# A nanobody against a Flavobacteriales peptide deformylase

The surface this nanobody covers on peptide deformylase, from unclassified Flavobacteriales, combines hydrophobic side chains on strands and a helix with an acidic stretch and glycine-containing loops. All structures and binding effects described here are model predictions, and experiments might show otherwise.

Target sequence: MKLPIYIYGHPVLRKKCKIIDSSYPDLDNLITNMFDTMSGARGVGLAAPQVGLAIKLFLIDIHFIDEENNDEVFKFKRICINPEIIEKKETLQVRESEGCLSIPSLTGDVNRSNYIKVTYLDQNFKKCTEVLRGFSARVFQHEYDHLKGVLFIDYLSNEKRKMMKKKLKNIEKGKFEQLYPIVLKK

Starting nanobody: EVQLLESGGGEVQPGGSLRLSCAASGFTGGLYVDSWYRQAPGKQREWVSVIYDDENPRYAESVKGRFTISRDNAKNTLYLQMSSLRAEDTAVYYCARYTLNVYQELTYSWGQGTLVTVKP

Predicted starting complex, target first:
């Protein structure tokens, strides 16, 4: 089932998220619904605050196929419960454009590490440790920030944020093409 | 959004070599695959080569063993090293970028082309 996506300006996107354990009610159904939500909105990542839940959970689903040659270029799908970044190589910063399902129609360039070492719990609450590079590292850091109430626009200069101010106000009010179900700040 | 600009075309003799370059600029993000295509006069555009990484490029049979695709990510530049050139390689060469962005939108971006002429 597709869940509504909470839009920039809603307080839930700024909350500090709580850890969860295996007693969290109906977690498997939530994960299924979050994958359905992310797929329907054509996102590569989705954090629980974006569906209105201030818990330490996010999903990543990247699947890139070159249809000309029928080749699977890249596939990366993860369920990340209580994730942590335990190492980040600050000397490997890469500047790339980012967007957010909670900030539709707006992108901005963000510096992120091209190398991180992470831990998280999978769907069965088993600990996973891995090194992420490239686009997967970027998506993980983006979703990880959501769990701390941090949005990608927070990294933009004050000058750039001033230039975006009118667009951000319109987004808060729902003045954008609505391609998926949403919740606005009341 | 992404702009692609080919260079390095020109006239060569049969058996000669050329190196084409394709400089990319503009917003880039997500995942992408870079390719070369070519179009000879009066013919349809045809695929030449694609690069997924430096270890696993793919080539059209007509150019296999003669052309080498490579990419310099620091310069955001795609290359096509052409050798043992033949008259049938005469064409306008185009670079293309197939992109998956953060909204999983799939797009092709095309350059304006660079002419390669192999003298008869």
């Amino acid at each position: 089932m597709k869940l509504p996506i909470y839009i920039y300006g809603h307080p839930v996107l700024r909350k500090k998220c709580k850890i969860i354990d295996s007693s969290y009610p109906d977690l498997d159904n939530l994960i299924t619904n979050m994958f359905d939500t992310m797929s329907g909105a054509r996102g590569v990542g989705l954090a629980a605050p974006q569906v209105g839940l201030a818990i330490k959970l996010f999903l990543i689903d990247i699947h890139f196929i070159d249809e000309e040659n029928n080749d699977e270029v890249f596939k990366f799908k993860r369920i990340c419960i209580n994730p942590e970044i335990i190492e980040k190589k600050e000397t490997l910063q890469v500047r790339e454009s980012e967007g957010c399902l909670s900030i539709p129609s707006l992108t901005g360039d963000v510096n992120r590490s091209n190398y991180i070492k992470v831990t998280y719990l999978d769907q069965n609450f088993k600990k996973c440790t891995e090194v992420l590079r490239g686009f997967s590292a970027r998506v993980f850091q983006h979703e990880y920030d959501h769990l701390k109430g941090v949005l990608f626009i927070d990294y933009l200069s004050n000058e750039k944020r001033k230039m975006m101010k009118k667009k951000l106000k319109n987004i808060e009010k729902g003045k954008f093409e609505q391609l998926y179900p949403i919740v606005l700040k009341k | 959004e992404v702009q692609l600009l080919e260079s390095g075309g020109g006239e060569v003799q049969p058996g000669g070599s050329l190196r084409l370059s394709c400089a990319a600029s503009g917003f880039t993000g997500g995942l992408y695959v870079d390719s070369w295509y070519r179009q000879a006069p009066g013919k349809q555009r045809e695929w030449v080569s694609v690069i997924y990484d430096d270890e696993n490029p793919r080539y059209a049979e007509s150019v296999k063993g003669r052309f080498t695709i490579s990419r310099d990510n620091a310069k955001n530049t795609l290359y096509l090293q052409m050798s043992s050139l033949r008259a049938e390689d005469t064409a306008v060469y185009y670079c293309a970028r197939y992109t998956l962005n953060v909204y999983q939108e799939l797009t092709y971006s095309w350059g304006q082309g660079t002419l390669v002429t192999v003298k008869p």

Numbering is sequential along each chain and follows no antibody scheme. Every swap is made in the nanobody, and each mutant is built on and compared with the current lead, initially the starting design.

## 1. p.Tyr52Asp

With p.Tyr52Asp in CDR2, the mutant ranks far lower. Tyr52 hydrogen-bonds to the target's Asp66 and Asp71 and rests against Val73, whereas the mutant cannot be placed reliably. Aspartate probably sacrifices that packing while bringing negative charge to an acidic patch.

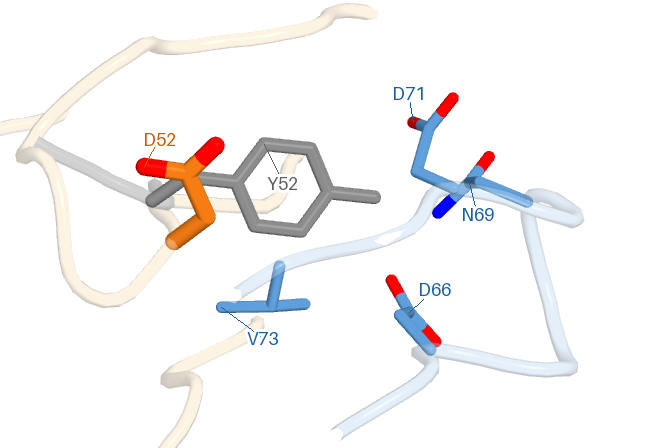
The p.Tyr52Asp swap overlaid on the earlier pose, with the old side chain gray, the new one orange, and target Asp66, Asp71 and Val73 blue. These views use one predicted model apiece and draw its polar contacts as dashes; the discussion ignores those that don't recur across predictions.

## 2. p.Arg58Tyr

The CDR2 swap p.Arg58Tyr is predicted to be strongly deleterious. Arg58 forms a salt bridge with target Asp71, which neutral tyrosine cannot reproduce. No dependable pose emerges, suggesting that the charge pair helps anchor the nanobody.

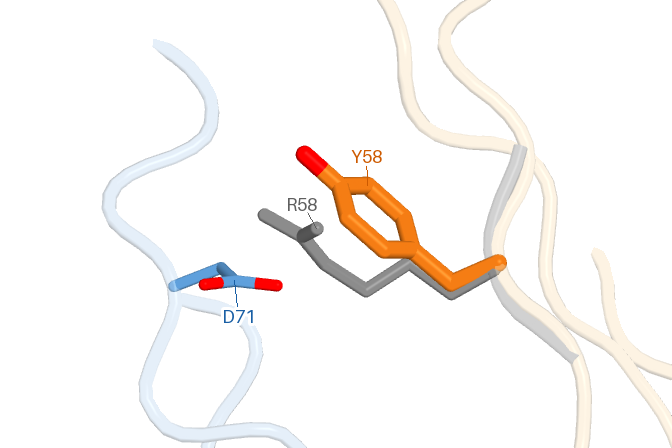
The p.Arg58Tyr swap laid onto the earlier pose beside target Asp71.

## 3. p.Tyr103Asn

In CDR3, p.Tyr103Asn ranks higher and enters the current lead. Tyrosine lies against target Leu101, while asparagine only grazes target Gly99 and Thr107. A smaller polar side chain may be easier to accommodate, but these faint contacts do not explain the gain.

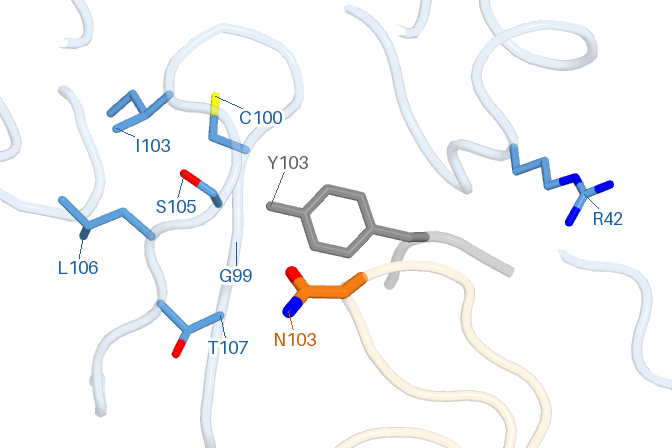
The p.Tyr103Asn swap near target Gly99, Cys100 and Thr107.

## 4. p.Leu31Tyr

The CDR1 mutant p.Leu31Tyr is far inferior by the score. Leu31 nestles among the target's Phe64, Phe74 and Phe135, and with tyrosine the binding geometry becomes uncertain. The longer, hydroxyl-tipped side chain probably fits this nonpolar cluster poorly.

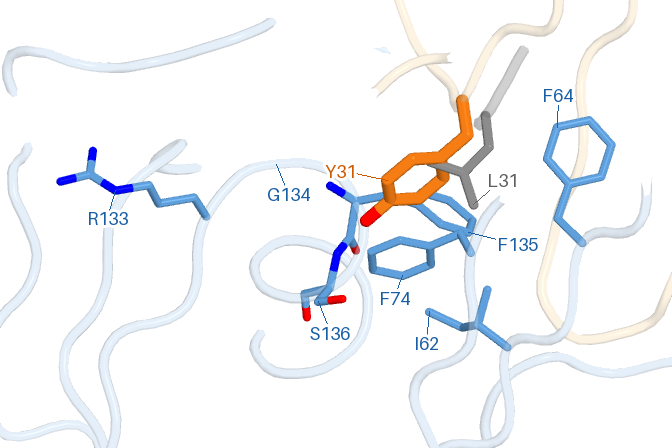
The p.Leu31Tyr swap superimposed on the earlier pose among target Phe64, Phe74 and Phe135.

## 5. p.Asn103His

The swap p.Asn103His is predicted to be neutral, so the current lead keeps Asn103. Histidine settles against target Gly99, where asparagine only brushes Gly99 and Thr107. Closer contact at this CDR3 position brings no evident advantage.

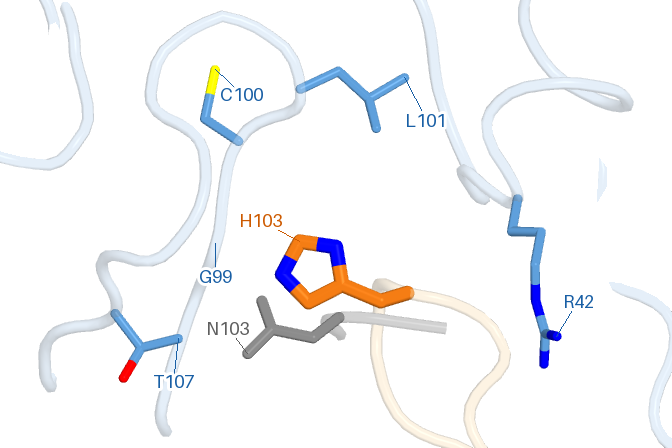
The p.Asn103His swap beside target Gly99, Leu101 and Thr107.

## 6. p.Phe27His/p.Gly29Arg

The paired CDR1 swaps p.Phe27His/p.Gly29Arg rank far lower. Both original residues skim target Glu96, and the nanobody's Phe27 also approaches target Asp109. Arginine might seem suited to these acidic neighbours, yet the mutant has no trustworthy pose, and the effects of the two swaps cannot be separated.

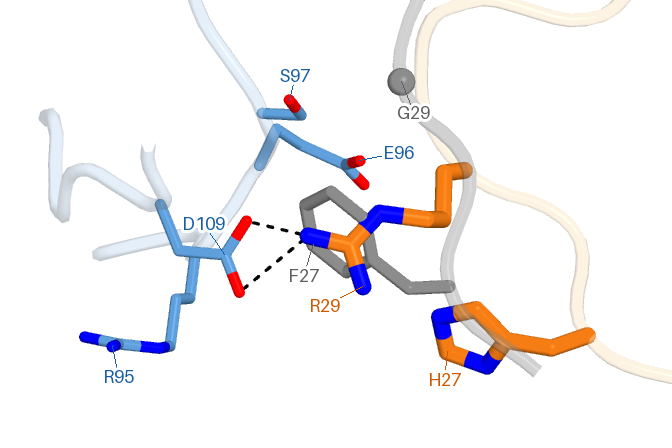
The p.Phe27His/p.Gly29Arg swaps with target Glu96, Ser97 and Asp109.

## 7. p.Val102Leu

By the score, p.Val102Leu is superior, and this CDR3 swap is carried forward. Valine contacts the target's Glu98 and Phe135; leucine keeps both and reaches the helical residues Val139 and His142. Its extra carbon appears to fill space that valine leaves open.

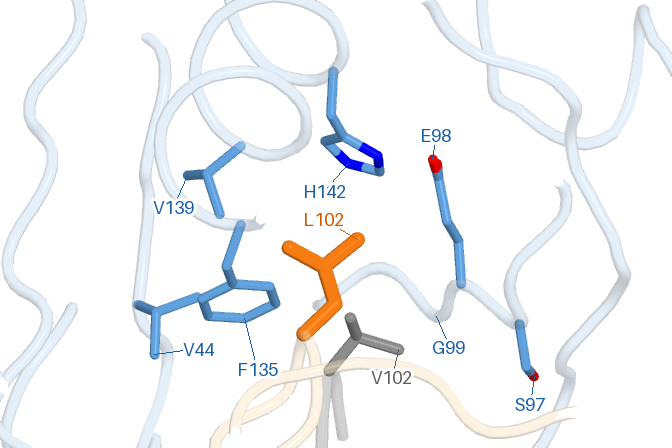
The p.Val102Leu swap among target Glu98, Phe135, Val139 and His142.

## 8. p.Gly30Arg

Introducing p.Gly30Arg into CDR1 is predicted to be highly deleterious. The backbone of Gly30 hydrogen-bonds to target Glu96, while the arginine mutant finds no convincing placement. This bond may depend on a close approach or backbone shape that glycine permits.

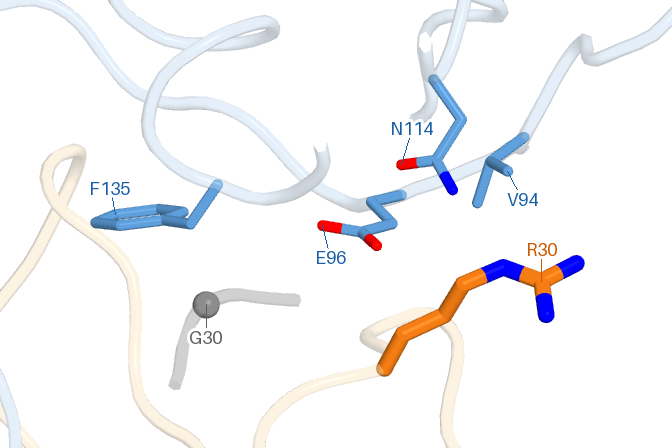
The p.Gly30Arg swap overlaid on the earlier pose near target Val94, Glu96 and Phe135.

## 9. p.Leu106Trp

The CDR3 mutant p.Leu106Trp ranks far below the current lead. Leu106 leans on target Phe64, but with tryptophan the complex cannot be modelled with confidence. The rigid indole may be too broad for this position.

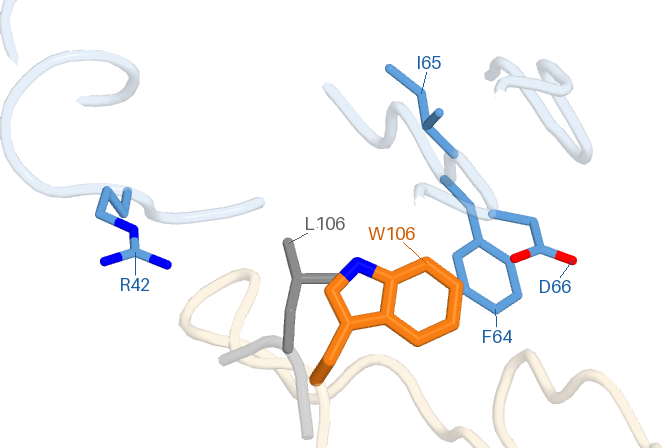
The p.Leu106Trp swap with target Arg42, Phe64 and Asp66.

## 10. p.Gly29Ser

The CDR1 swap p.Gly29Ser is markedly inferior by the score. Glycine scarcely meets target Glu96, whereas serine touches target Ser97 and hydrogen-bonds to its backbone. Meanwhile, the nanobody's Leu102 loses contact with target Val139 and His142, so the new bond may come at the expense of more valuable packing.

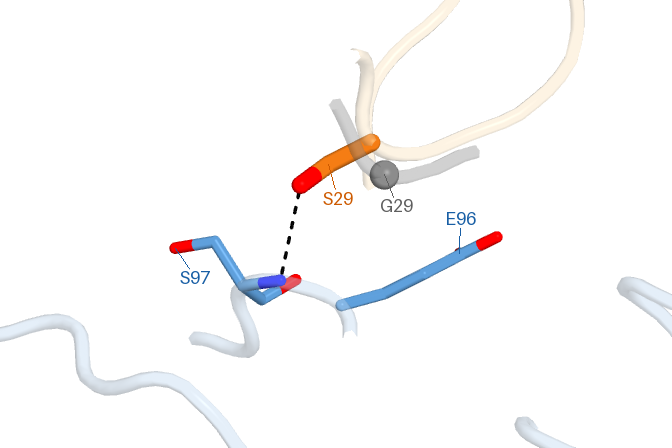
The p.Gly29Ser swap next to target Glu96 and Ser97.

## 11. p.Leu31Tyr/p.Gln104Arg

Together, p.Leu31Tyr/p.Gln104Arg rank lower. The pose shifts: Tyr31 leaves the target's Phe64 and Phe74, keeps Phe135, meets Val94, Glu96 and Gly134, and hydrogen-bonds to Arg138. The nanobody's Arg104 retains target Arg42 but exchanges Gly43 for Val44 and Phe64.

In the framework, Tyr37 moves its hydrogen bond from target Glu68 to Asp71, and Trp47 loses target Glu68 and Asn69. This again suggests that tyrosine suits the phenylalanine cluster poorly, although either swap could drive the rearrangement.

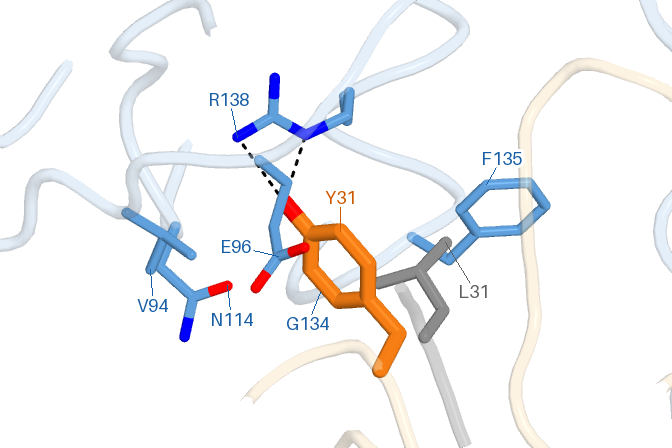
The p.Leu31Tyr swap, with the old binder laid onto the new pose, near target Glu96, Phe135 and Arg138.

## 12. p.Tyr52Leu

A strongly deleterious effect is predicted for p.Tyr52Leu. Leucine cannot supply tyrosine's hydrogen bonds to target Asp66 and Asp71, and the mutant's placement is unresolved. As leucine is uncharged, repulsion cannot be the only way to upset this position; the ring and its hydroxyl probably matter in themselves.

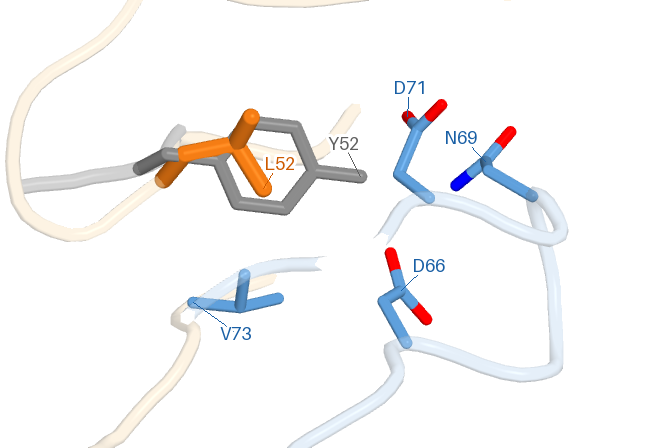
The p.Tyr52Leu swap set onto the earlier pose beside target Asp66, Asp71 and Val73.

## 13. p.Val33Met

The CDR1 mutant p.Val33Met ranks about level with the current lead, which keeps valine. Methionine trades target Val73 for Phe64 and Asp66. Elsewhere, the nanobody's Arg58 gains contact with target Asn69, while its Tyr37 loses the hydrogen bond to target Glu68. The gains and losses plausibly cancel.

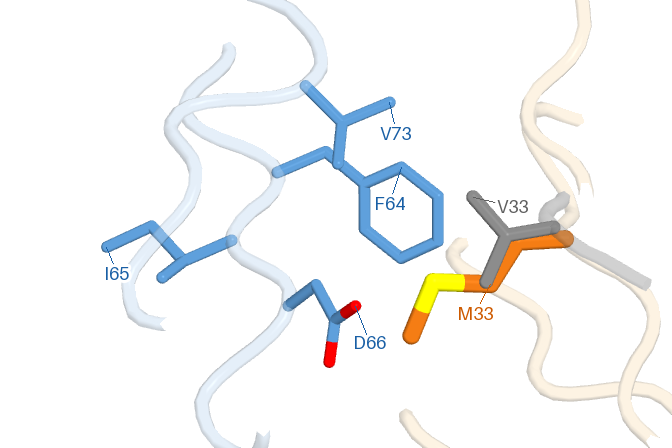
The p.Val33Met swap with target Phe64, Asp66 and Val73.

## 14. p.Gln104Gly/p.Leu106Arg

The CDR3 combination p.Gln104Gly/p.Leu106Arg is predicted to be beneficial, and both swaps join the current lead. Gln104 rests on target Arg42 and Gly43, whereas glycine makes only glancing contact with Arg42 and Val44. At nanobody position 106, packing against target Phe64 gives way to a hydrogen bond with the backbone of His63.

Glycine may relax the loop while the slender, flexible arginine reaches a polar partner, but neither swap can be credited alone.

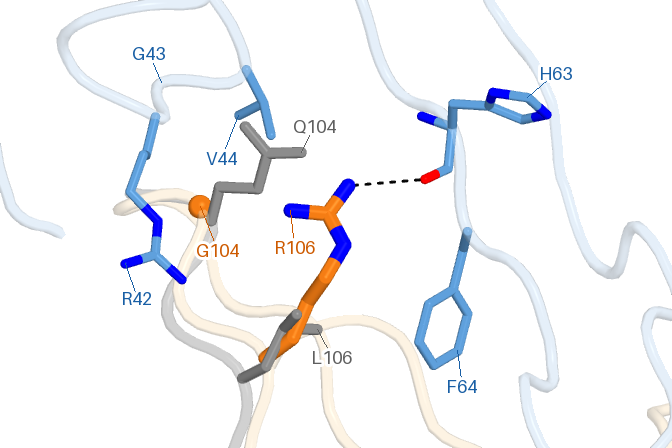
The p.Gln104Gly/p.Leu106Arg swaps near target Arg42, Val44, His63 and Phe64.

## 15. p.Tyr98His

With p.Tyr98His in CDR3, the mutant is inferior by the score. Tyrosine spans target Phe64 and Glu67, while histidine reaches only Phe64. The shorter side chain seems to cover too little surface, even though the nanobody's Val33 now also touches that phenylalanine.

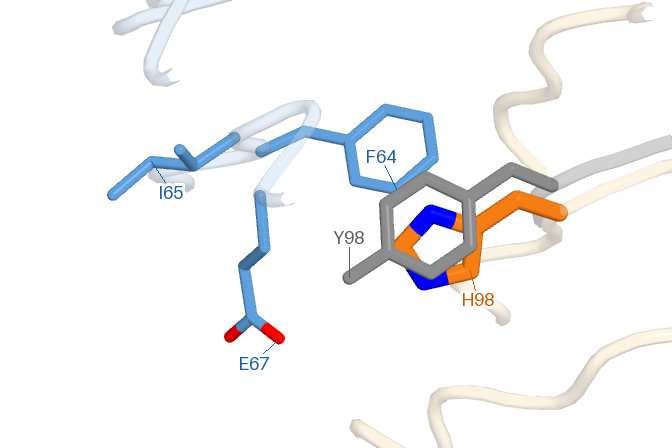
The p.Tyr98His swap beside target Phe64, Ile65 and Glu67.

## 16. p.Arg58Tyr

Repeated on the current lead, p.Arg58Tyr again ranks far lower. Arginine both lies against target Asp71 and pairs with its charge, while tyrosine hardly reaches it. The same outcome in two backgrounds supports an important role for the salt bridge.

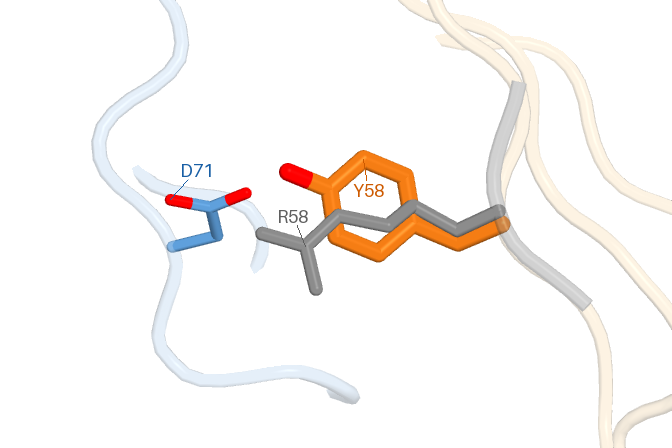
The p.Arg58Tyr swap next to target Asp71.

## 17. p.Tyr52Arg/p.Gly104Asp

The double mutant p.Tyr52Arg/p.Gly104Asp is greatly inferior by the score. Arg52 stays against target Val73 but hydrogen-bonds to the backbone of Glu72 instead of to Asp66 and Asp71. The nanobody's Asp104 contacts target Arg42 and Val44, while its Leu100 loses that valine. Either swap may be responsible, but complementary charges apparently do not make up for the lost contacts.

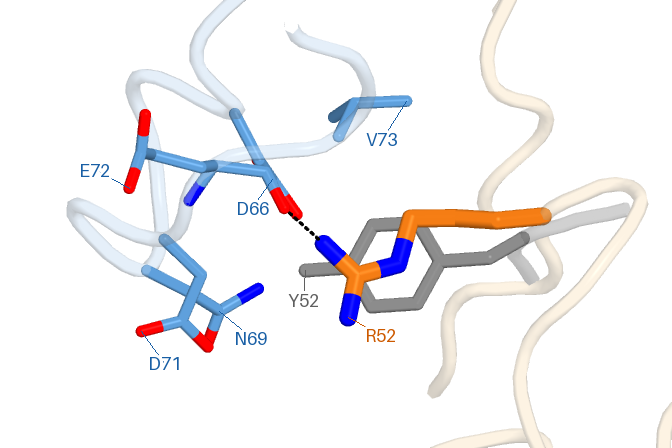
The p.Tyr52Arg swap among target Asp66, Asp71, Glu72 and Val73.

## 18. p.Gly104Leu

The swap p.Gly104Leu is predicted to be deleterious, and glycine stays. Where glycine lightly touches target Arg42 and Val44, leucine engages target Leu101, and neighbouring CDR3 contacts reorganize. The nanobody's Leu102 gains a backbone-to-backbone hydrogen bond with target Gly99, and its Asn103 moves from that glycine to target Ser97 and Glu98.

However, the nanobody's Leu100 loses target Val44, and its Arg106 loses the bond to target His63. These losses probably outweigh the gains.

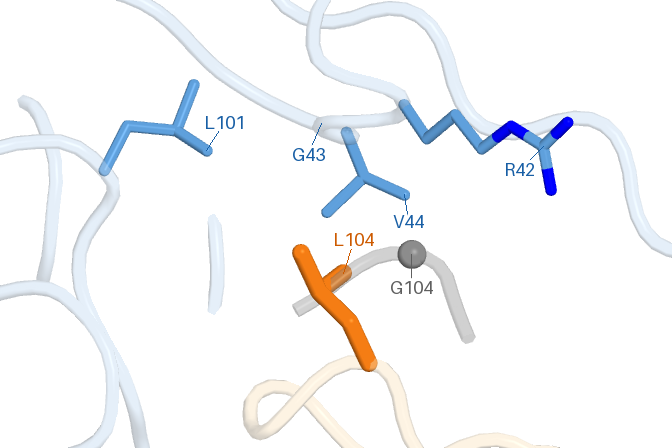
The p.Gly104Leu swap with target Arg42, Val44 and Leu101.

## What this target wants from a binder

The best design overall carries p.Val102Leu/p.Tyr103Asn/p.Gln104Gly/p.Leu106Arg, all in CDR3. It ranks far higher than the start, and its interface is predicted with confidence.

Final nanobody: EVQLLESGGGEVQPGGSLRLSCAASGFTGGLYVDSWYRQAPGKQREWVSVIYDDENPRYAESVKGRFTISRDNAKNTLYLQMSSLRAEDTAVYYCARYTLNLNGERTYSWGQGTLVTVKP

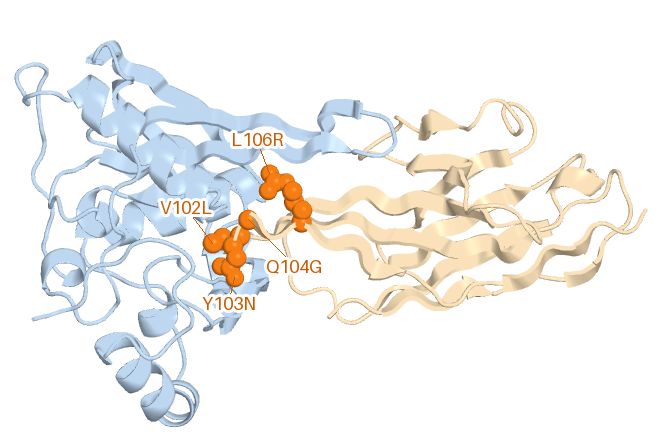
The final complex, with the target pale blue, the nanobody pale orange and side chains that differ from the start as orange spheres.

Along the acidic stretch, the predictions favor well-placed polar partners: Tyr52 for target Asp66 and Asp71, and positively charged Arg58 for target Asp71. Framework Tyr37 and Trp47 contact the same stretch, although no swap tests them.

On the hydrophobic surface, they favor leucine at nanobody position 31 among the phenylalanines, leucine at 102 against the helix bearing target Phe135 and His142, and tyrosine at 98 across target Phe64 and Glu67. Further along CDR3, they favor asparagine or histidine at 103, and Gly104 together with Arg106. Nanobody position 33 accepts valine or methionine.

The predictions argue against replacing the nanobody's Gly29 or Gly30, and against tyrosine at 31, leucine at 104 or tryptophan at 106. A new contact is best judged together with the contacts it displaces elsewhere.